# Nanobody side chains at the surface of a Streptomyces hydrolase

The surface this nanobody covers belongs to an alpha/beta fold hydrolase from Streptomyces. It combines helices, a stretch of strand and neighbouring loops, and so presents hydrophobic side chains, polar groups and exposed backbone.

Target sequence: MHATTGSLTAPDGIHLAYRDHAPGQESAARTLLLLHGLAGHLGEWDELLPPLLAQGHRVVTYDARGHGASTGRPADMSRAACVRDTVTVIRELGLDAHGQAPLTLVGQSLGGHTAFLAAAAHPELVHTLILIEAGPGVPA

Starting nanobody sequence: QLQLVESGGGLVQAGGSLRLSCTASGSTRFAGWFRQGPGKEREFVAYIVVSSGTIYYADSVKGRFTISRDNAKNTLYLQMNSLKSEDTAVYYCAAYTPSITSQVVWGKGTRVTVSS

Predicted structure:
Amino acid sequence: MHATTGSLTAPDGIHLAYRDHAPGQESAARTLLLLHGLAGHLGEWDELLPPLLAQGHRVVTYDARGHGASTGRPADMSRAACVRDTVTVIRELGLDAHGQAPLTLVGQSLGGHTAFLAAAAHPELVHTLILIEAGPGVPA
Amino acid sequence: QLQLVESGGGLVQAGGSLRLSCTASGSTRFAGWFRQGPGKEREFVAYIVVSSGTIYYADSVKGRFTISRDNAKNTLYLQMNSLKSEDTAVYYCAAYTPSITSQVVWGKGTRVTVSS
């Protein structure tokens, strides 16, 4: 298992901090891109990582604009800007590349809004959409 | 399969109003309106999260358009007021529910033409 931590630059100049958990040199069963909710950060997915990685998935997480290690005070916090960030991560990390495992976009709470809008606007990039709401008893 | 059928499109003068409907064949969790104008990419208009009632509008329509639902009829509405020529587009209903589909499901669209 291999994890890469890095930063991407969005078209409007903000920085997006990310982690990419690849299954090494083997093909991924699926590629998952995980979007956290309001006031969150990419570390909120840590409890879900072990079972997802054990299934052979590539798992990418990133801090949304205004959150975590991403640019903290971006001028644009619109839904459209958040969707463009998601597209930037997908394309820059090659998650939509020909021959890659199908992309599953997973969004929690407010991240689910971004995931829905991104999947709707770019159906060519997103094979599967999973939306999670936080609540008592909701499985990880 | 989840199916979505839009209706209510037509020709309307600038400044006028029009109400679009989208009937779903089952329950939805996220549902919203997108539109595609001539020579443009499809863009988000408005959406609603059914469980929480959270609603969001694109800046270009905020204050003029209202999204609402009739849960008993599985029907989503878009009330469009103060229409402008820039609102001319095919309007698409889109929806998602994890119990029925793993992808966003689209209707066939309904055409809205705003004449000046």

All structures and binding changes here are computed predictions, with nothing measured in the lab. Each design is made from the best one so far, called the working design, and compared with it.

## 1. Q103R

Q103R replaces the binder's Gln103, whose contacts are unknown because the starting nanobody cannot be placed reliably on the target. This mutation is predicted to favor binding.

Arg103 hydrogen-bonds to the backbone of target Pro123, Val126 and His127, and rests against His127. A long, flexible, positive side chain suits backbone carbonyl oxygens and may help settle a marginal interface. Q103R is carried forward.

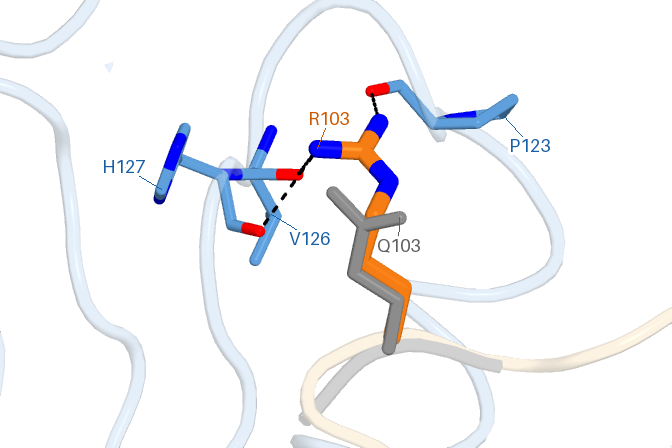
Q103R beside target Pro123, Val126 and His127, with the old side chain in gray, the new one in orange and target residues in blue. In every panel, a dashed line is a polar contact in that particular model; some don't hold up in repeat predictions, and the text doesn't count them.

## 2. Y47N

The binder's Tyr47 hydrogen-bonds to target Arg79 and His113 and lies against His113, Phe116 and Leu117. With Y47N, predicted binding weakens sharply.

No reliable bound arrangement emerges. Asparagine can form hydrogen bonds, but probably lacks the reach and broad surface to cover this helical patch. Tyr47 stays.

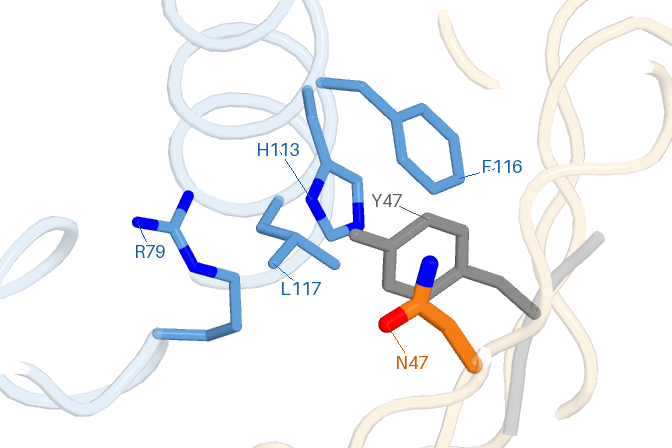
Y47N with target Arg79, His113, Phe116 and Leu117.

## 3. R103K

The binder's Arg103 bonds to the target backbone at Pro123, Val126 and His127. If R103K is made, predicted binding is likely to be comparable.

Lys103 still leans on target His127 but makes none of those hydrogen bonds. They therefore seem dispensable, and the length or charge that lysine shares with arginine may suffice. The working design keeps Arg103.

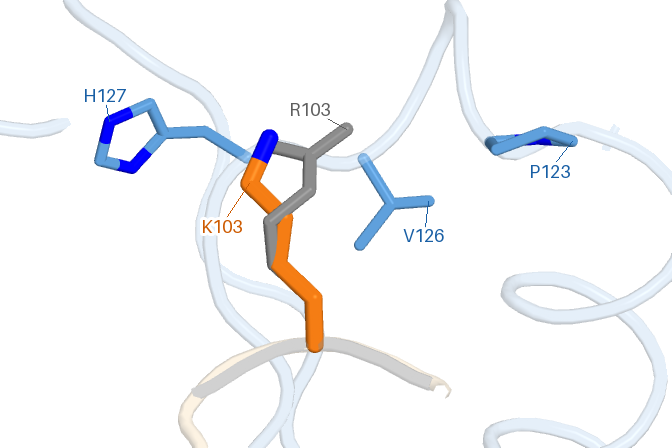
R103K near target Pro123, Val126 and His127.

## 4. I55P and S102T

The binder's Ile55 has no consistent target contact, while its Ser102 forms a backbone-to-backbone hydrogen bond with target Leu129. The variant carrying I55P and S102T is expected to gain affinity.

Thr102 keeps that bond and adds contact with target Thr128, while Pro55 also lacks a steady partner. Elsewhere, binder Phe44 meets target Arg79, and binder Tyr56 loses its hydrogen bond to that arginine. Threonine's extra methyl group and preference for strands may help, but neither mutation can be credited alone. Both are carried forward.

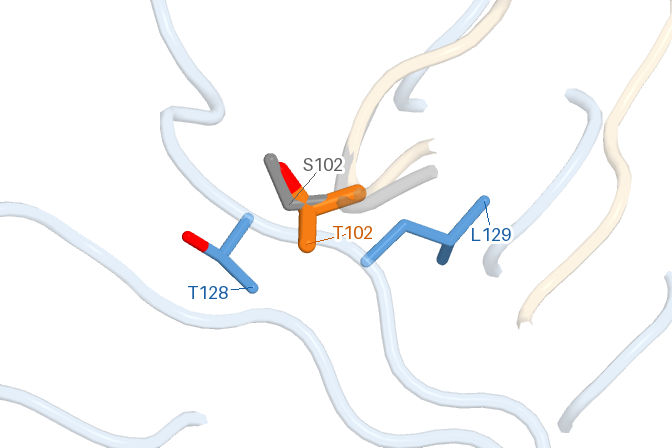
S102T alongside target Thr128 and Leu129.

## 5. Y47W

Consider Y47W, which enlarges the binder ring that contacts target Arg79, His113, Phe116 and Leu117. Relative to the working design, modelled affinity is greatly lowered.

The nanobody no longer has a dependable placement. Aromatic character alone appears insufficient: tryptophan is bulkier and lacks the hydroxyl that can bond to polar neighbours. Tyr47 is retained.

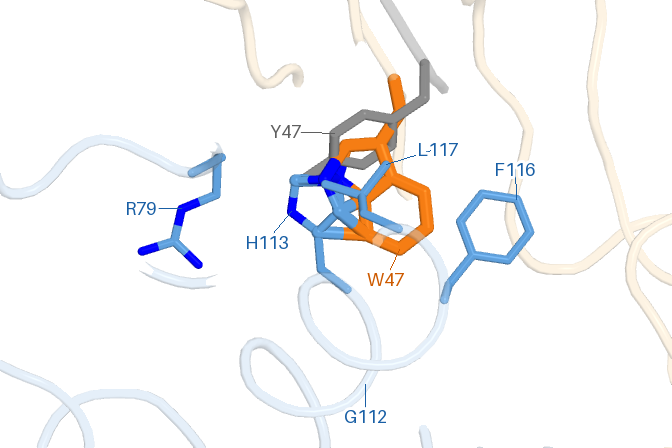
Y47W among target Arg79, Gly112, His113, Phe116 and Leu117.

## 6. R103Y

R103Y puts a ring where the binder's arginine reaches the backbone of target Pro123, Val126 and His127. This mutation is predicted to strongly disfavor binding.

The complex is too uncertain to assign new contacts. A rigid ring may fit poorly where flexible arginine and lysine are both accommodated. Arg103 stays.

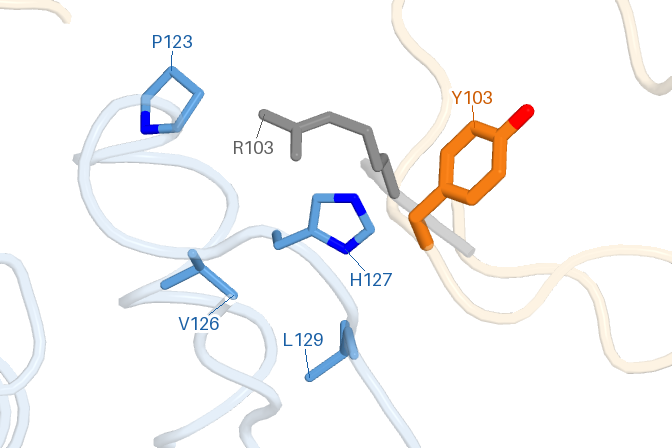
R103Y with target Pro123, Val126, His127 and Leu129.

## 7. F30G

The binder's Phe30 sits against target His113 and Phe116 on a helix and Leu131 on the strand. With F30G, computed binding weakens greatly.

No convincing bound structure remains. Glycine removes the side chain bridging helix and strand and also loosens the backbone, and either effect could contribute. Phe30 is kept.

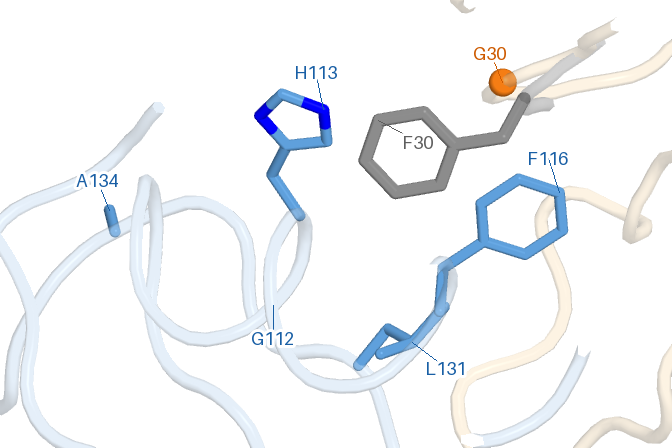
F30G near target Gly112, His113, Phe116, Leu131 and Ala134.

## 8. Y56F and R103E

The binder's Tyr56 rests on target Arg79 and His113, and its Arg103 bonds to the backbone of target Pro123, Val126 and His127. If Y56F and R103E are made together, predicted binding is likely to be far poorer.

New contacts cannot be read with confidence. Negative glutamate facing carbonyl oxygens is a plausible cause, but its effect cannot be separated from the loss of the Tyr56 hydroxyl. Neither mutation is kept.

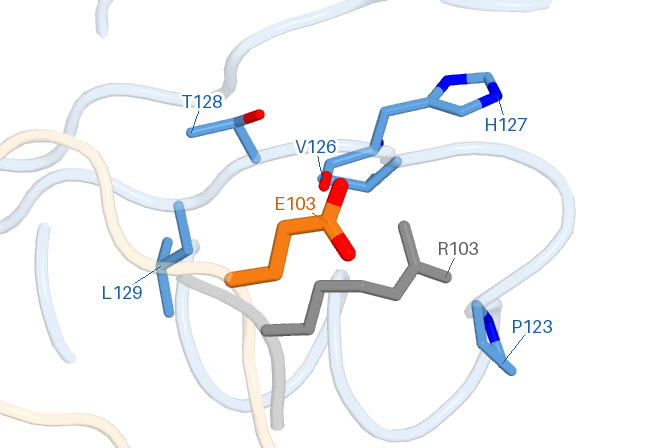
R103E beside target Pro123, Val126, His127, Thr128 and Leu129.

## 9. R29I and Y56N

The binder's Arg29 only grazes target Glu133, while its Tyr56 lies against target Arg79 and His113. The variant with R29I and Y56N is expected to keep roughly the affinity of the working design.

Ile29 has no lasting contact, and Asn56 hydrogen-bonds to target Arg79. A polar bond may make up for the lost ring packing, although the two mutations could also offset each other. The working design is unchanged.

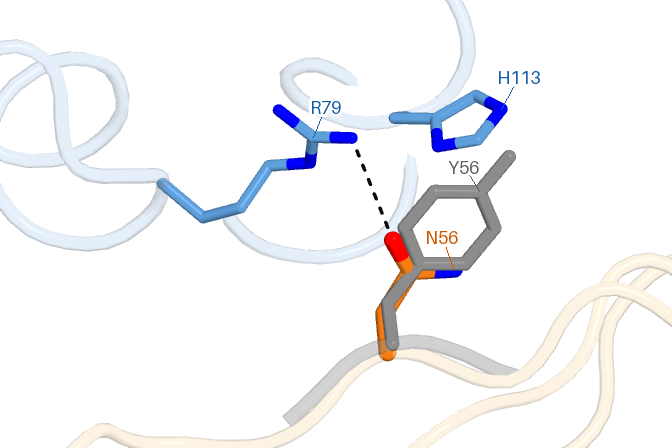
Y56N with target Arg79 and His113.

## 10. V104W

Consider V104W, at a binder valine nestled against Phe116, Ala119 and Ala120 on a target helix. Predicted affinity falls far below that of the working design.

The variant has no trustworthy placement. The target's small alanines allow a close approach, which probably leaves too little room for tryptophan. Val104 stays.

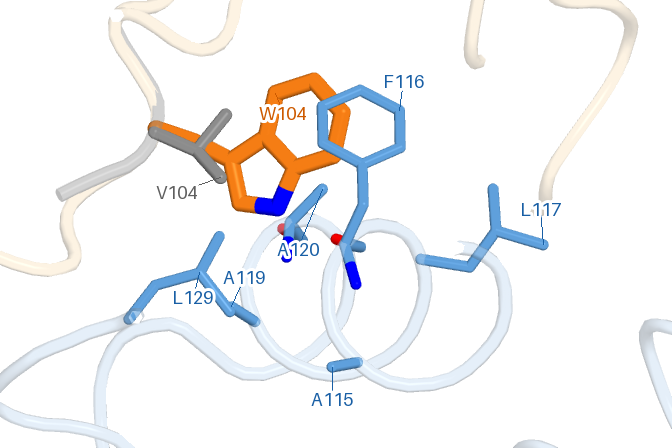
V104W laid onto the earlier design's pose, with target Ala115, Phe116, Leu117, Ala119, Ala120 and Leu129.

## 11. Y47T

Y47T shortens the binder side chain that bonds to target Arg79 and His113 and covers Phe116 and Leu117. The mutation is computed to disfavor binding heavily.

The bound arrangement again becomes uncertain. Threonine has a hydroxyl but holds it close to the backbone. Together with asparagine and tryptophan, it suggests that this site needs tyrosine's particular combination of ring size and polar tip. Tyr47 remains.

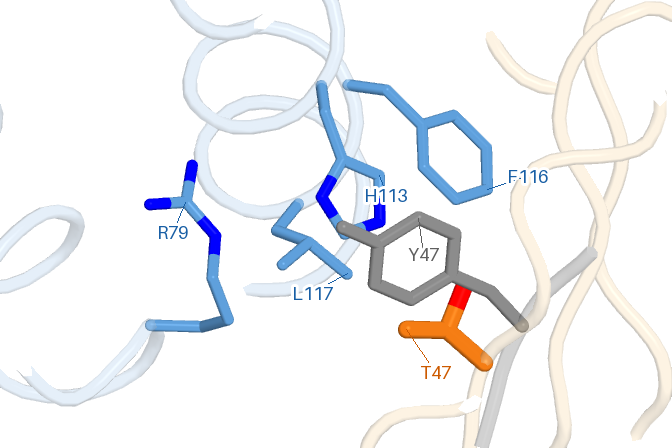
Y47T near target Arg79, His113, Phe116 and Leu117.

## 12. F30S

The ring of binder Phe30 spans target His113, Phe116 and Leu131. With F30S, modelled binding weakens severely.

No reliable complex is obtained. Since serine fares as poorly as glycine, the missing hydrophobic ring is a likelier explanation than glycine's flexibility alone. The working design keeps Phe30.

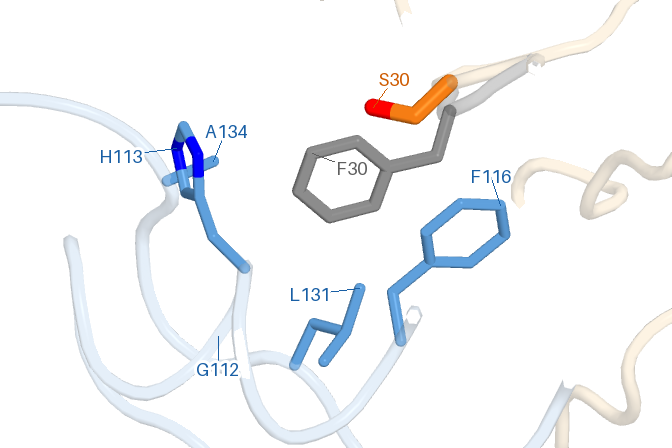
F30S laid onto the earlier design's pose, with target Gly112, His113, Phe116, Leu131 and Ala134.

## 13. Y96T

The binder's Tyr96 contacts target Phe116, Leu129 and Leu131 and hydrogen-bonds to the Leu129 backbone. If Y96T is made, predicted binding is likely to be far better.

Thr96 retains only the Phe116 contact, but other parts of the interface change. Binder Arg29 now lies against target Leu131 and bonds to its backbone, binder Phe34 reaches target Ala121, and binder Thr102 loses contact with target Thr128. The smaller side chain may let its neighbours seat better, so a residue with many contacts can still be worth replacing. Y96T is carried forward.

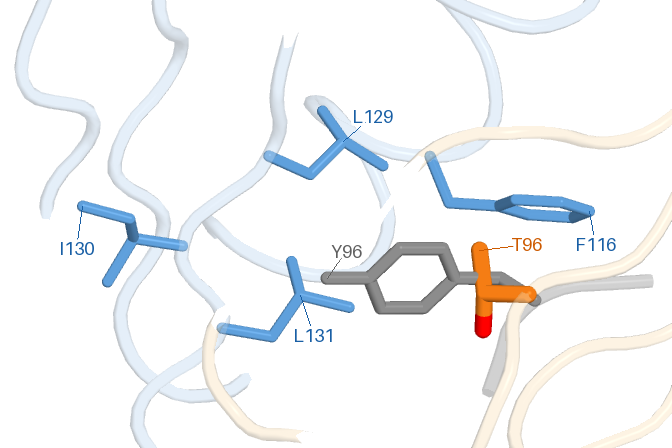
Y96T with target Phe116, Leu129, Ile130 and Leu131.

## 14. R103Q

In the updated working design, binder Arg103 rests on target His127 and hydrogen-bonds to both its backbone and its side chain. The R103Q variant, which restores the starting residue, is expected to keep about the same affinity.

Gln103 preserves only the bond to the His127 backbone. Arginine's earlier advantage seems to depend on context, perhaps because the intervening mutations now steady the interface. Arg103 is retained.

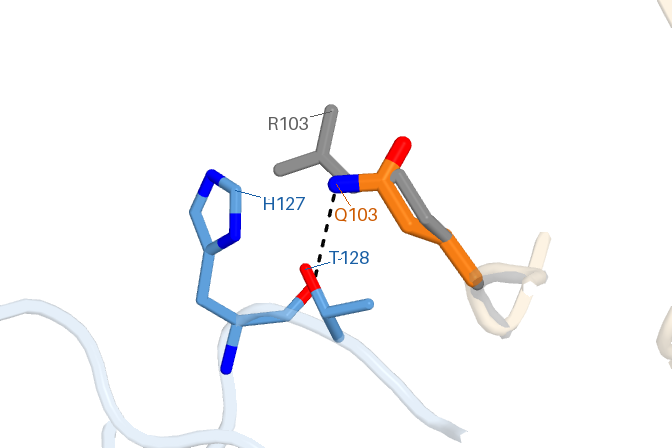
R103Q beside target His127 and Thr128.

## 15. A31M

Consider A31M, at a binder alanine that just brushes target Phe116. Relative to the working design, predicted affinity is neither clearly raised nor lowered.

Met31 finds no consistent partner on the target, which suggests that its added length lies outside the interface. Ala31 stays.

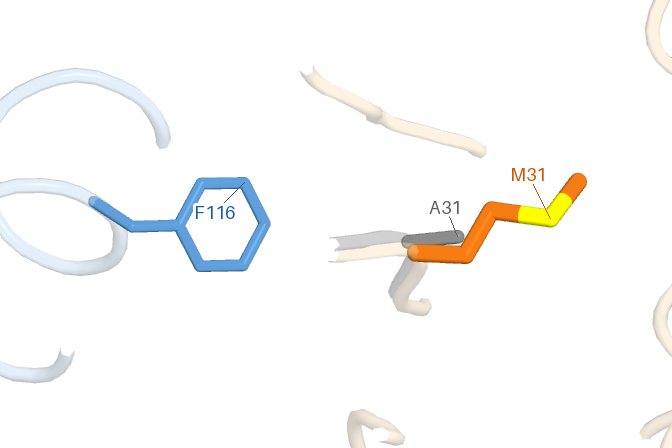
A31M near target Phe116.

## What this target wants from a binder

The best design overall carries I55P, Y96T, S102T and Q103R. It ranks far above the start in predicted binding, and its interface is modelled with confidence.

Final nanobody sequence: QLQLVESGGGLVQAGGSLRLSCTASGSTRFAGWFRQGPGKEREFVAYIVVSSGTPYYADSVKGRFTISRDNAKNTLYLQMNSLKSEDTAVYYCAATTPSITTRVVWGKGTRVTVSS

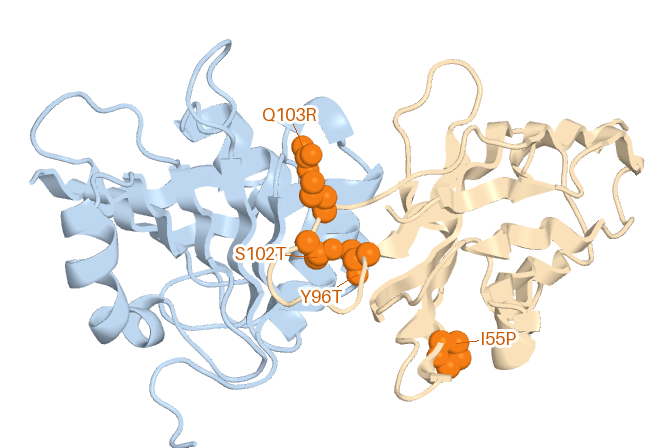
The whole final complex, with the target in pale blue, the binder in pale orange and side chains that differ from the start as orange spheres.

The predictions favor closely fitted hydrophobic side chains around target Phe116. On the binder, that means Phe30 to bridge helix and strand, Tyr47 to combine ring packing with hydrogen bonds, and compact Val104. They prefer small threonine to tyrosine at position 96. Binder Phe34, Phe44 and Trp106 extend the helical contact, though they are not varied here.

Along the strand, binder Ile100 and Thr102 pair backbone to backbone with target Leu131 and Leu129, respectively. Thr102 is favored together with Pro55. At binder position 103, the predictions favor a flexible hydrogen-bond donor: arginine or lysine, with glutamate comparable once the other mutations are present. Binder position 31 tolerates methionine, and positions 29 and 56 tolerate a joint change.

The predictions argue against replacing Tyr47, stripping the ring from Phe30, placing bulky aromatics at 103 or 104, and combining Y56F with R103E.